Nanobody Design Against a Streptomyces DUF4232 Protein

The target was a DUF4232 domain-containing protein from Streptomyces, possibly a single domain of it: MFRFEVYAHAPNDHVVIKAVNTSSTRSCLVYNHPLIRFGGAKDPLPLLKGSNVMGGDVETVRPKGAVWASIPTATAAQKGSGKKTYATVEFSGSDLNGAPKGPPQRVDFRNAPVAVGASQVTYWQSTLNRAESYTKPKG

The starting nanobody, numbered sequentially along its chain like the target, was: QVQLVESGGGLVQPGGSLRLSCAASRSLSGISYVGWYRQAPGKERESVASHLSSGRTNYADSVKGRFTISRDNAKNTVYLQMNSLKPEDTAVYYCTTADYRDDYLSWGQGTQVTVSS

Predicted starting complex, target first:
Amino acid sequence: MFRFEVYAHAPNDHVVIKAVNTSSTRSCLVYNHPLIRFGGAKDPLPLLKGSNVMGGDVETVRPKGAVWASIPTATAAQKGSGKKTYATVEFSGSDLNGAPKGPPQRVDFRNAPVAVGASQVTYWQSTLNRAESYTKPKG
Amino acid sequence: QVQLVESGGGLVQPGGSLRLSCAASRSLSGISYVGWYRQAPGKERESVASHLSSGRTNYADSVKGRFTISRDNAKNTVYLQMNSLKPEDTAVYYCTTADYRDDYLSWGQGTQVTVSS
């Protein structure tokens, strides 16, 4: 199964979601993008369109491997958007509408609250660098 | 429970073509994902191509423009058309589908492709 981790990168210019395949023997698929809600948000963040430059809306995760998604947050930090101390993350299904595939997992980050605002999340990516390439500020 | 059987592998010269087939024991019309993987000697198994039920296809960079995945749901068969083959394409090729319930991959037994002069 999968374990989610969420980190903010200082100076709060993006947030990374990591999903780790906890199976020691089986590869597993992930589809589209994470369905992530910060705090008590009603709706998950929308997809950052164009974040599939490698053409994939599906990723295979090897045993004990990981996939990454990223959220740009520089605008939320500039606007002084409220910081959140937790998120809930769940997988998307394989169809075009990406219906939730559950179960949602709660990720707490009380010691490193994040400002997300009205942002977007990338497709899942096979490397951290690819995920961050869509959301890092230039320079 | 889906059983997958690959065929169509063989020995081919560089620049040649092969068409791989994968017969499924059950209907593919309810299956959201089909794909092809390959494993060269001493290397890890890697994704080559995938086809979602939505019609989307994905390819590894090393095969884009040369390989084409397709499926025929009426025949319960997945295909991989391989053109402009190179020695680095030498591998055992596996057909795969996602398990209906938990998205773990089910695998075929594989078919050998050898590209050599």
């Amino acid at each position: 199964m999968f374990r989610f981790e969420v980190y903010a990168h200082a100076p709060n210019d993006h947030v990374v979601i990591k999903a780790v395949n906890t199976s020691s023997t089986r590869s597993c698929l992930v589809y589209n993008h994470p369905l992530i809600r910060f705090g008590g948000a009603k709706d998950p963040l929308p997809l950052l369109k164009g974040s599939n430059v490698m053409g994939g809306d599906v990723e295979t995760v090897r045993p004990k491997g990981a996939v990454w998604a990223s959220i740009p947050t520089a605008t939320a930090a500039q606007k002084g958007s409220g910081k959140k101390t937790y998120a809930t993350v769940e997988f998307s299904g394989s169809d075009l509408n990406g219906a939730p595939k559950g179960p949602p997992q709660r990720v707490d980050f009380r010691n490193a609250p994040v400002a997300v605002g009205a942002s977007q999340v990338t497709y899942w990516q096979s490397t951290l660098n690819r995920a961050e390439s869509y959301t890092k500020p230039k320079g | 429970q889906v059983q997958l059987v690959e065929s169509g592998g063989g020995l081919v010269q560089p620049g040649g073509s092969l068409r791989l087939s994968c017969a499924a024991s059950r209907s593919l019309s309810g299956i959201s994902y089909v794909g092809w993987y390959r494993q060269a000697p001493g290397k890890e198994r890697e994704s080559v191509a995938s086809h979602l039920s939505s019609g989307r296809t994905n390819y590894a960079d090393s095969v884009k423009g040369r390989f084409t995945i397709s499926r025929d749901n009426a025949k319960n068969t997945v295909y991989l058309q391989m053109n402009s083959l190179k020695p680095e394409d030498t591998a055992v090729y596996y057909c795969t589908t996602a398990d209906y319930r938990d998205d773990y991959l089910s695998w075929g037994q594989g078919t050998q492709v050898t590209v050599s002069s």

All structures and effects on binding described here came from computational prediction, not from laboratory measurement.

Mutant 1. For S50M in CDR2 with Y104R in CDR3, computed binding was weaker than for the starting design. The edits replaced a small hydroxyl with a long hydrophobic chain, and an aromatic ring with a positive charge. Neither design could be placed confidently on the target, so no contacts explained the difference. Both edits were dropped.

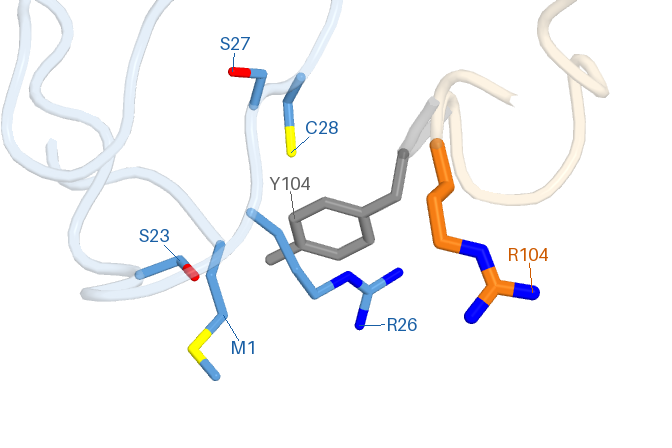
Y104R is shown with target M1, S23, R26, S27 and C28, with the old side chain gray, the new one orange and target residues blue, as in every close-up. Dashes in these pictures mark polar contacts in a single prediction; the text counts only contacts that most of the models share.

Mutant 2. With Y33L in CDR1 and D103N in CDR3, predicted affinity declined from the starting design. Binder position 33 lost its ring and position 103 its negative charge. Again there was no reliable pose to interpret, and the starting sequence was kept.

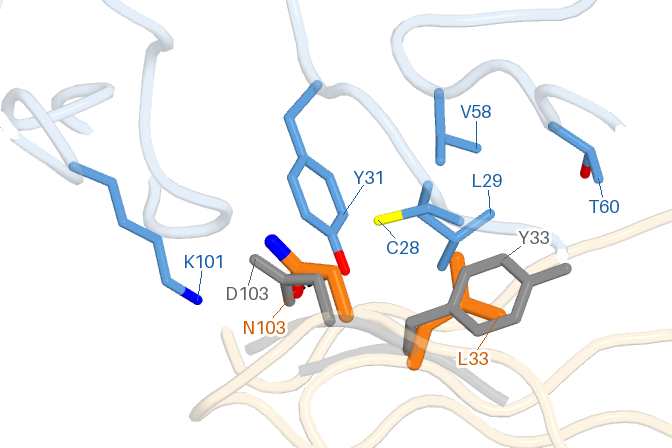
D103N and Y33L are shown with target L29, Y31, V58, T60 and K101.

Mutant 3. Carrying S54G in CDR2 and D102T and D103E in CDR3, the binder was predicted to outperform the starting design. A defined pose now appeared. Binder E103 made a backbone-to-backbone hydrogen bond with target L29, a hydrogen bond to Y31 and a salt bridge with K101, and it rested against all three. Binder T102 only grazed target C28, while binder G54 had no consistent contact.

Glutamate is one methylene longer than aspartate, which plausibly let the acid reach its partners, although no edit was tested alone. This mutant became the best design so far.

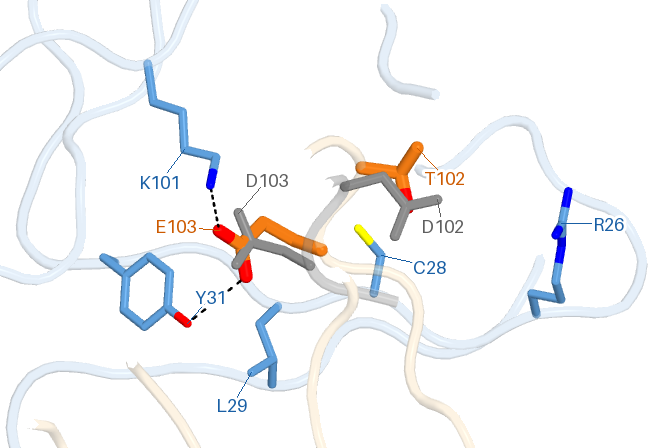
D103E and D102T are shown with target R26, C28, L29, Y31 and K101.

Mutant 4. The CDR3 edits A98I, R101N and E103L were expected to compromise binding severely. Binder A98 had sat against target L29, and binder R101 had just brushed target K101. After the edits, the pose was uncertain. Leucine could make neither the salt bridge nor the side-chain hydrogen bond of binder E103, and isoleucine may have crowded the space that alanine occupied. The edits were discarded.

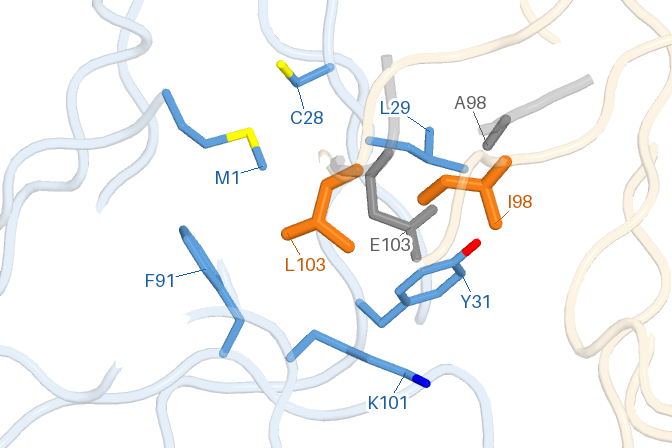
E103L and A98I are shown with target C28, L29, Y31 and K101.

Mutant 5. The computation gave weaker binding for T102D with E103N, both in CDR3, and no dependable pose remained. Binder T102 had made only a marginal contact with target C28, so the change at 103 seemed the likelier cause. Asparagine can form hydrogen bonds, but it is shorter than glutamate and has no charge to pair with target K101. Mutant 3 stayed the best design so far.

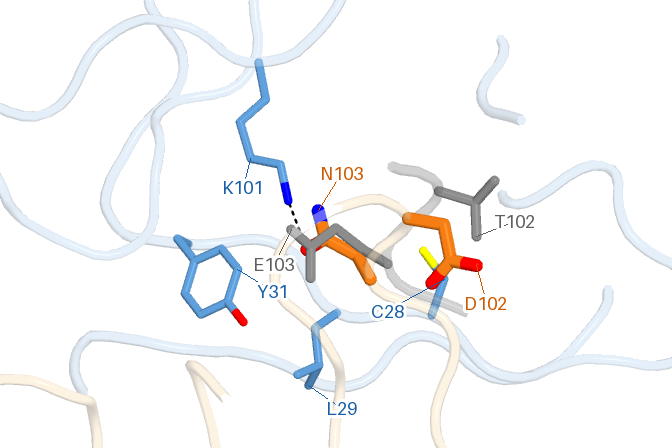
E103N and T102D are shown with target C28, L29, Y31 and K101.

Mutant 6. With R101Y, Y104K and L105F in CDR3, predicted affinity fell far below the best design so far. Binder Y104 had lain against target S23, R26 and C28 and hydrogen-bonded to the backbone of M1. Binder L105 had paired its backbone with target S27 and nestled against S27 and L29.

The mutant had no confident placement. Lysine removed a broad ring and would have brought a positive charge near target R26, while phenylalanine may have fitted poorly in leucine's place. None of the edits was kept.

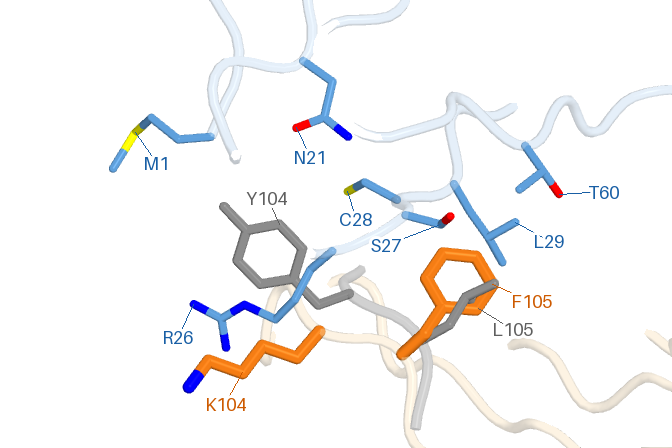
Y104K and L105F, overlaid on the earlier design's pose, are shown with target M1, R26, S27, C28 and L29.

Mutant 7. With E103D and L105F in CDR3, the binder was predicted to fall well short of the best design so far. The model could no longer settle on a pose. Aspartate preserved the charge at binder position 103 but shortened the reach toward target Y31 and K101, suggesting that charge alone was insufficient. However, L105F had also appeared in mutant 6 and could have accounted for the loss. Both edits were set aside.

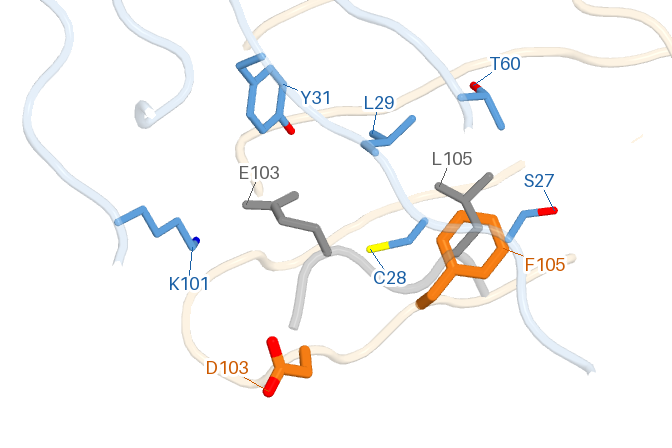
E103D and L105F, overlaid on the earlier design's pose, are shown with target S27, L29, Y31 and K101.

Mutant 8. Making L52V in CDR2 and L105I in CDR3 would probably have impaired binding greatly. Binder L52 had lightly touched target Y31 and D57, and binder L105 had fitted against target S27 and L29. Both replacements were hydrophobic, yet the pose became unreliable. Valine and isoleucine branch right beside the backbone, so side-chain shape may have mattered as much as hydrophobicity. Neither was retained.

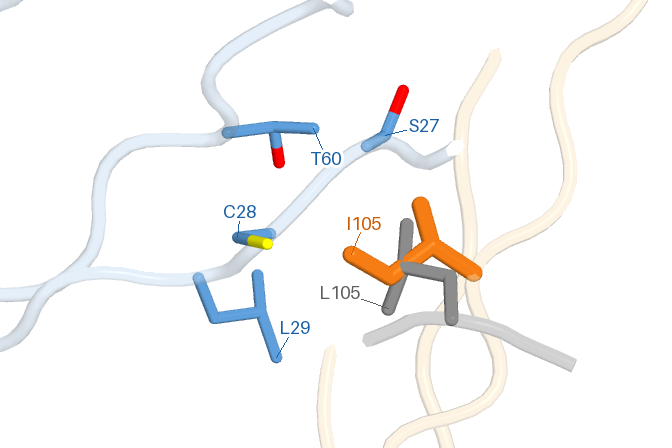
L105I is shown with target S27, C28, L29 and T60.

Mutant 9. For S50I and S53N in CDR2 with E103V in CDR3, computed binding was much weaker, with no well-defined pose. Binder S50 and S53 had only skimmed target V58 and S94, respectively. Valine at 103 could not replace the polar bonds to target Y31 and K101, which offered the simplest explanation, though the larger CDR2 side chains may have contributed. Mutant 3 remained the best design so far.

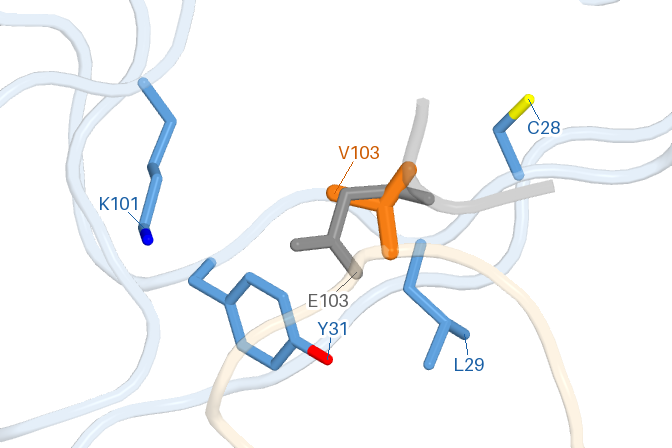
E103V is shown with target C28, L29, Y31 and K101.

Mutant 10. With Y33M in CDR1 and N58P in CDR2, predicted affinity improved over the best design so far. Binder M33 lay against target L29, as the tyrosine had. Binder P58 gave up the asparagine's hydrogen bond to the backbone of target G56 and made faint contact with target V58.

The new contacts arose elsewhere: binder S32 met target Y31, binder R56 hydrogen-bonded to target N32, and binder Y100 leaned on target K101. Binder E103 stopped packing against target L29. A flexible methionine and a rigid proline may have reseated the loops. Both edits were carried forward.

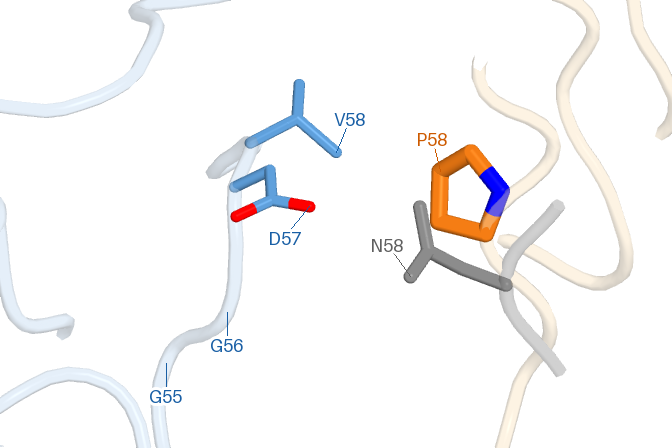
N58P is shown with target G55, G56, D57 and V58.

Mutant 11. Given G30D and I31F in CDR1 and Y100K in CDR3, the binder was predicted to surpass mutant 10. Binder positions 30 and 31 had no stable target contact before or after. Binder K100 kept the backbone hydrogen bond to target K101 but lost the tyrosine's packing there.

Meanwhile, binder S32 exchanged its packing on target Y31 for a hydrogen bond, and binder G54 gained a backbone-to-backbone hydrogen bond with target S94. The edited residues' own contacts did not explain the gain, so an indirect effect on loop shape was possible. This became the best design so far.

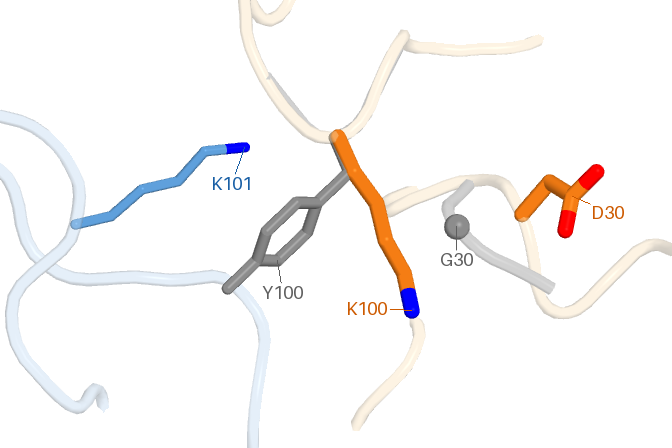
Y100K and G30D are shown with target K101.

Mutant 12. The edits M33Y in CDR1 and K100G and T102D in CDR3 were expected to weaken binding. Binder Y33 touched target Y31 as well as L29, binder G100 kept the backbone bond to target K101, and binder D102 remained peripheral. Binder L52 and E103 gained packing on target V58 and L29, respectively.

However, the hydrogen bonds from binder S53 to target D95 and from binder G54 to target S94 disappeared, as did the packing of binder L105 on target S27. These losses apparently outweighed the added packing, and the edits were dropped.

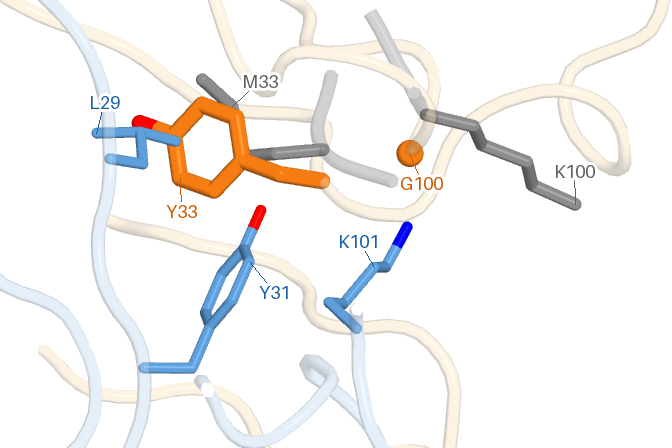
M33Y and K100G are shown with target L29, Y31 and K101.

Mutant 13. Binding was computed to be weaker for S53K, G54N and P58F, all in CDR2. Binder S53 had hydrogen-bonded to target S94 and D95, whereas lysine made no lasting contact despite the nearby acid. Binder N54 bonded to the backbone of target S94, but the backbone-to-backbone pairing was gone. Binder F58 covered target G56 as well as V58.

Binder S32 and R56 also lost their hydrogen bonds to target S94 and N32, respectively. Small residues at 53 and 54 probably allowed a closer approach to the target loop. Mutant 11 was kept.

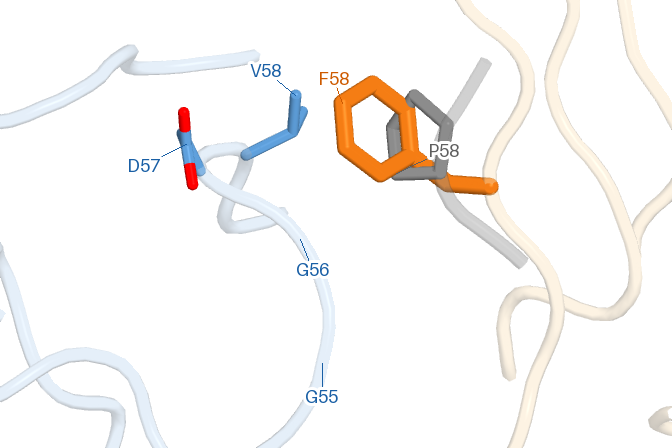
P58F is shown with target G55, G56, D57 and V58.

Mutant 14. With S32H in CDR1 and E103W in CDR3, predicted affinity dropped steeply, and confidence in the pose vanished. Binder S32 and E103 had both hydrogen-bonded to target Y31, with S32 also bonding through its backbone to target S94. Two bulky rings probably crowded this region, and tryptophan could not form the salt bridge to target K101. Both edits were discarded.

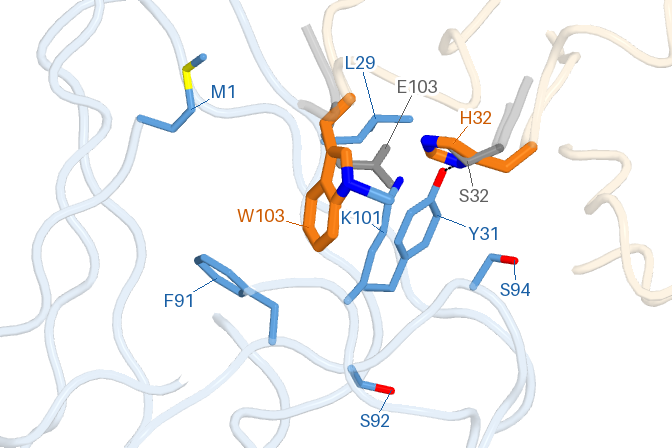
E103W and S32H are shown with target L29, Y31, S94 and K101.

Mutant 15. With G54P and R56Y in CDR2 and Y104D in CDR3, the binder was predicted to perform far below the best design so far. Proline lacks a backbone NH, and binder P54 lost the bond to target S94, merely grazing L96. Binder Y56 kept the hydrogen bond to target N32 and spread over target S94, D95 and L96, but forfeited the salt bridge with target D57.

Binder D104 retained only target R26 from the tyrosine's broad patch. Binder S53 lost its bonds to target S94 and D95, and binder S32 its bond to S94. The blame could not be divided among the edits, and none was kept.

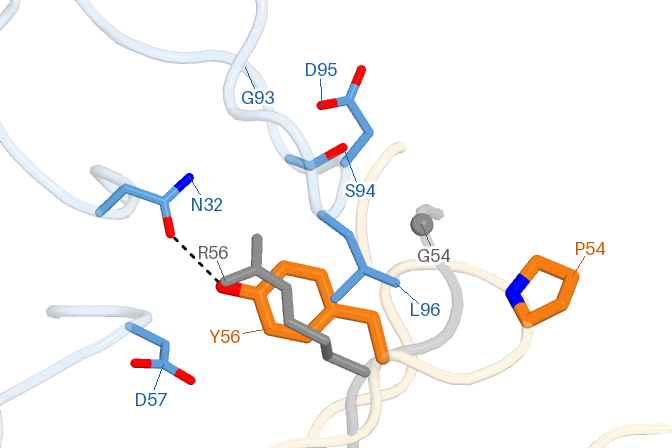
R56Y and G54P are shown with target N32, D57, S94, D95 and L96.

The best design overall was mutant 11, which carried G30D, I31F, Y33M, S54G, N58P, Y100K, D102T and D103E. It was predicted to bind far better than the start, with moderate confidence in its interface. Its sequence was: QVQLVESGGGLVQPGGSLRLSCAASRSLSDFSMVGWYRQAPGKERESVASHLSGGRTPYADSVKGRFTISRDNAKNTVYLQMNSLKPEDTAVYYCTTADKRTEYLSWGQGTQVTVSS

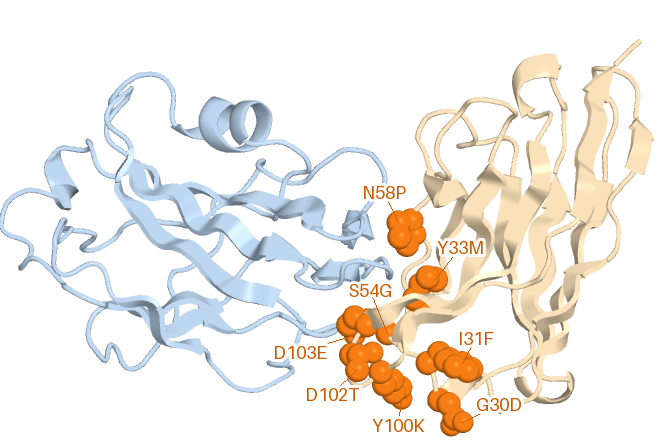
The whole final complex is shown with the target pale blue, the binder pale orange and side chains that differ from the start as orange spheres.

Because edits always came in groups, the preferences at single positions remained inferences. In CDR3, the predictions favored a long acid at binder position 103 for target Y31 and K101, an aromatic ring at 104 for target M1, S23, R26 and C28, and leucine at 105. The backbones of binder E103 and L105 paired with target L29 and S27, while binder A98 and M33 supplied nonpolar contact with L29.

In CDR1 and CDR2, the predictions favored small residues at binder positions 32, 53 and 54 for hydrogen bonding to target Y31, S94 and D95. They also favored arginine at 56 for target N32 and D57, with binder L52 and P58 against target Y31 and V58. In the framework, binder Y37, E44 and D61 met target T60, R62 and M54, respectively, but were never varied.

The predictions argued against shortening or neutralizing binder E103, putting a charge at 104, reshaping L105, or adding bulk at 32, 53 and 54. They also disfavored extra packing gained at the cost of hydrogen bonds to target S94 and D95.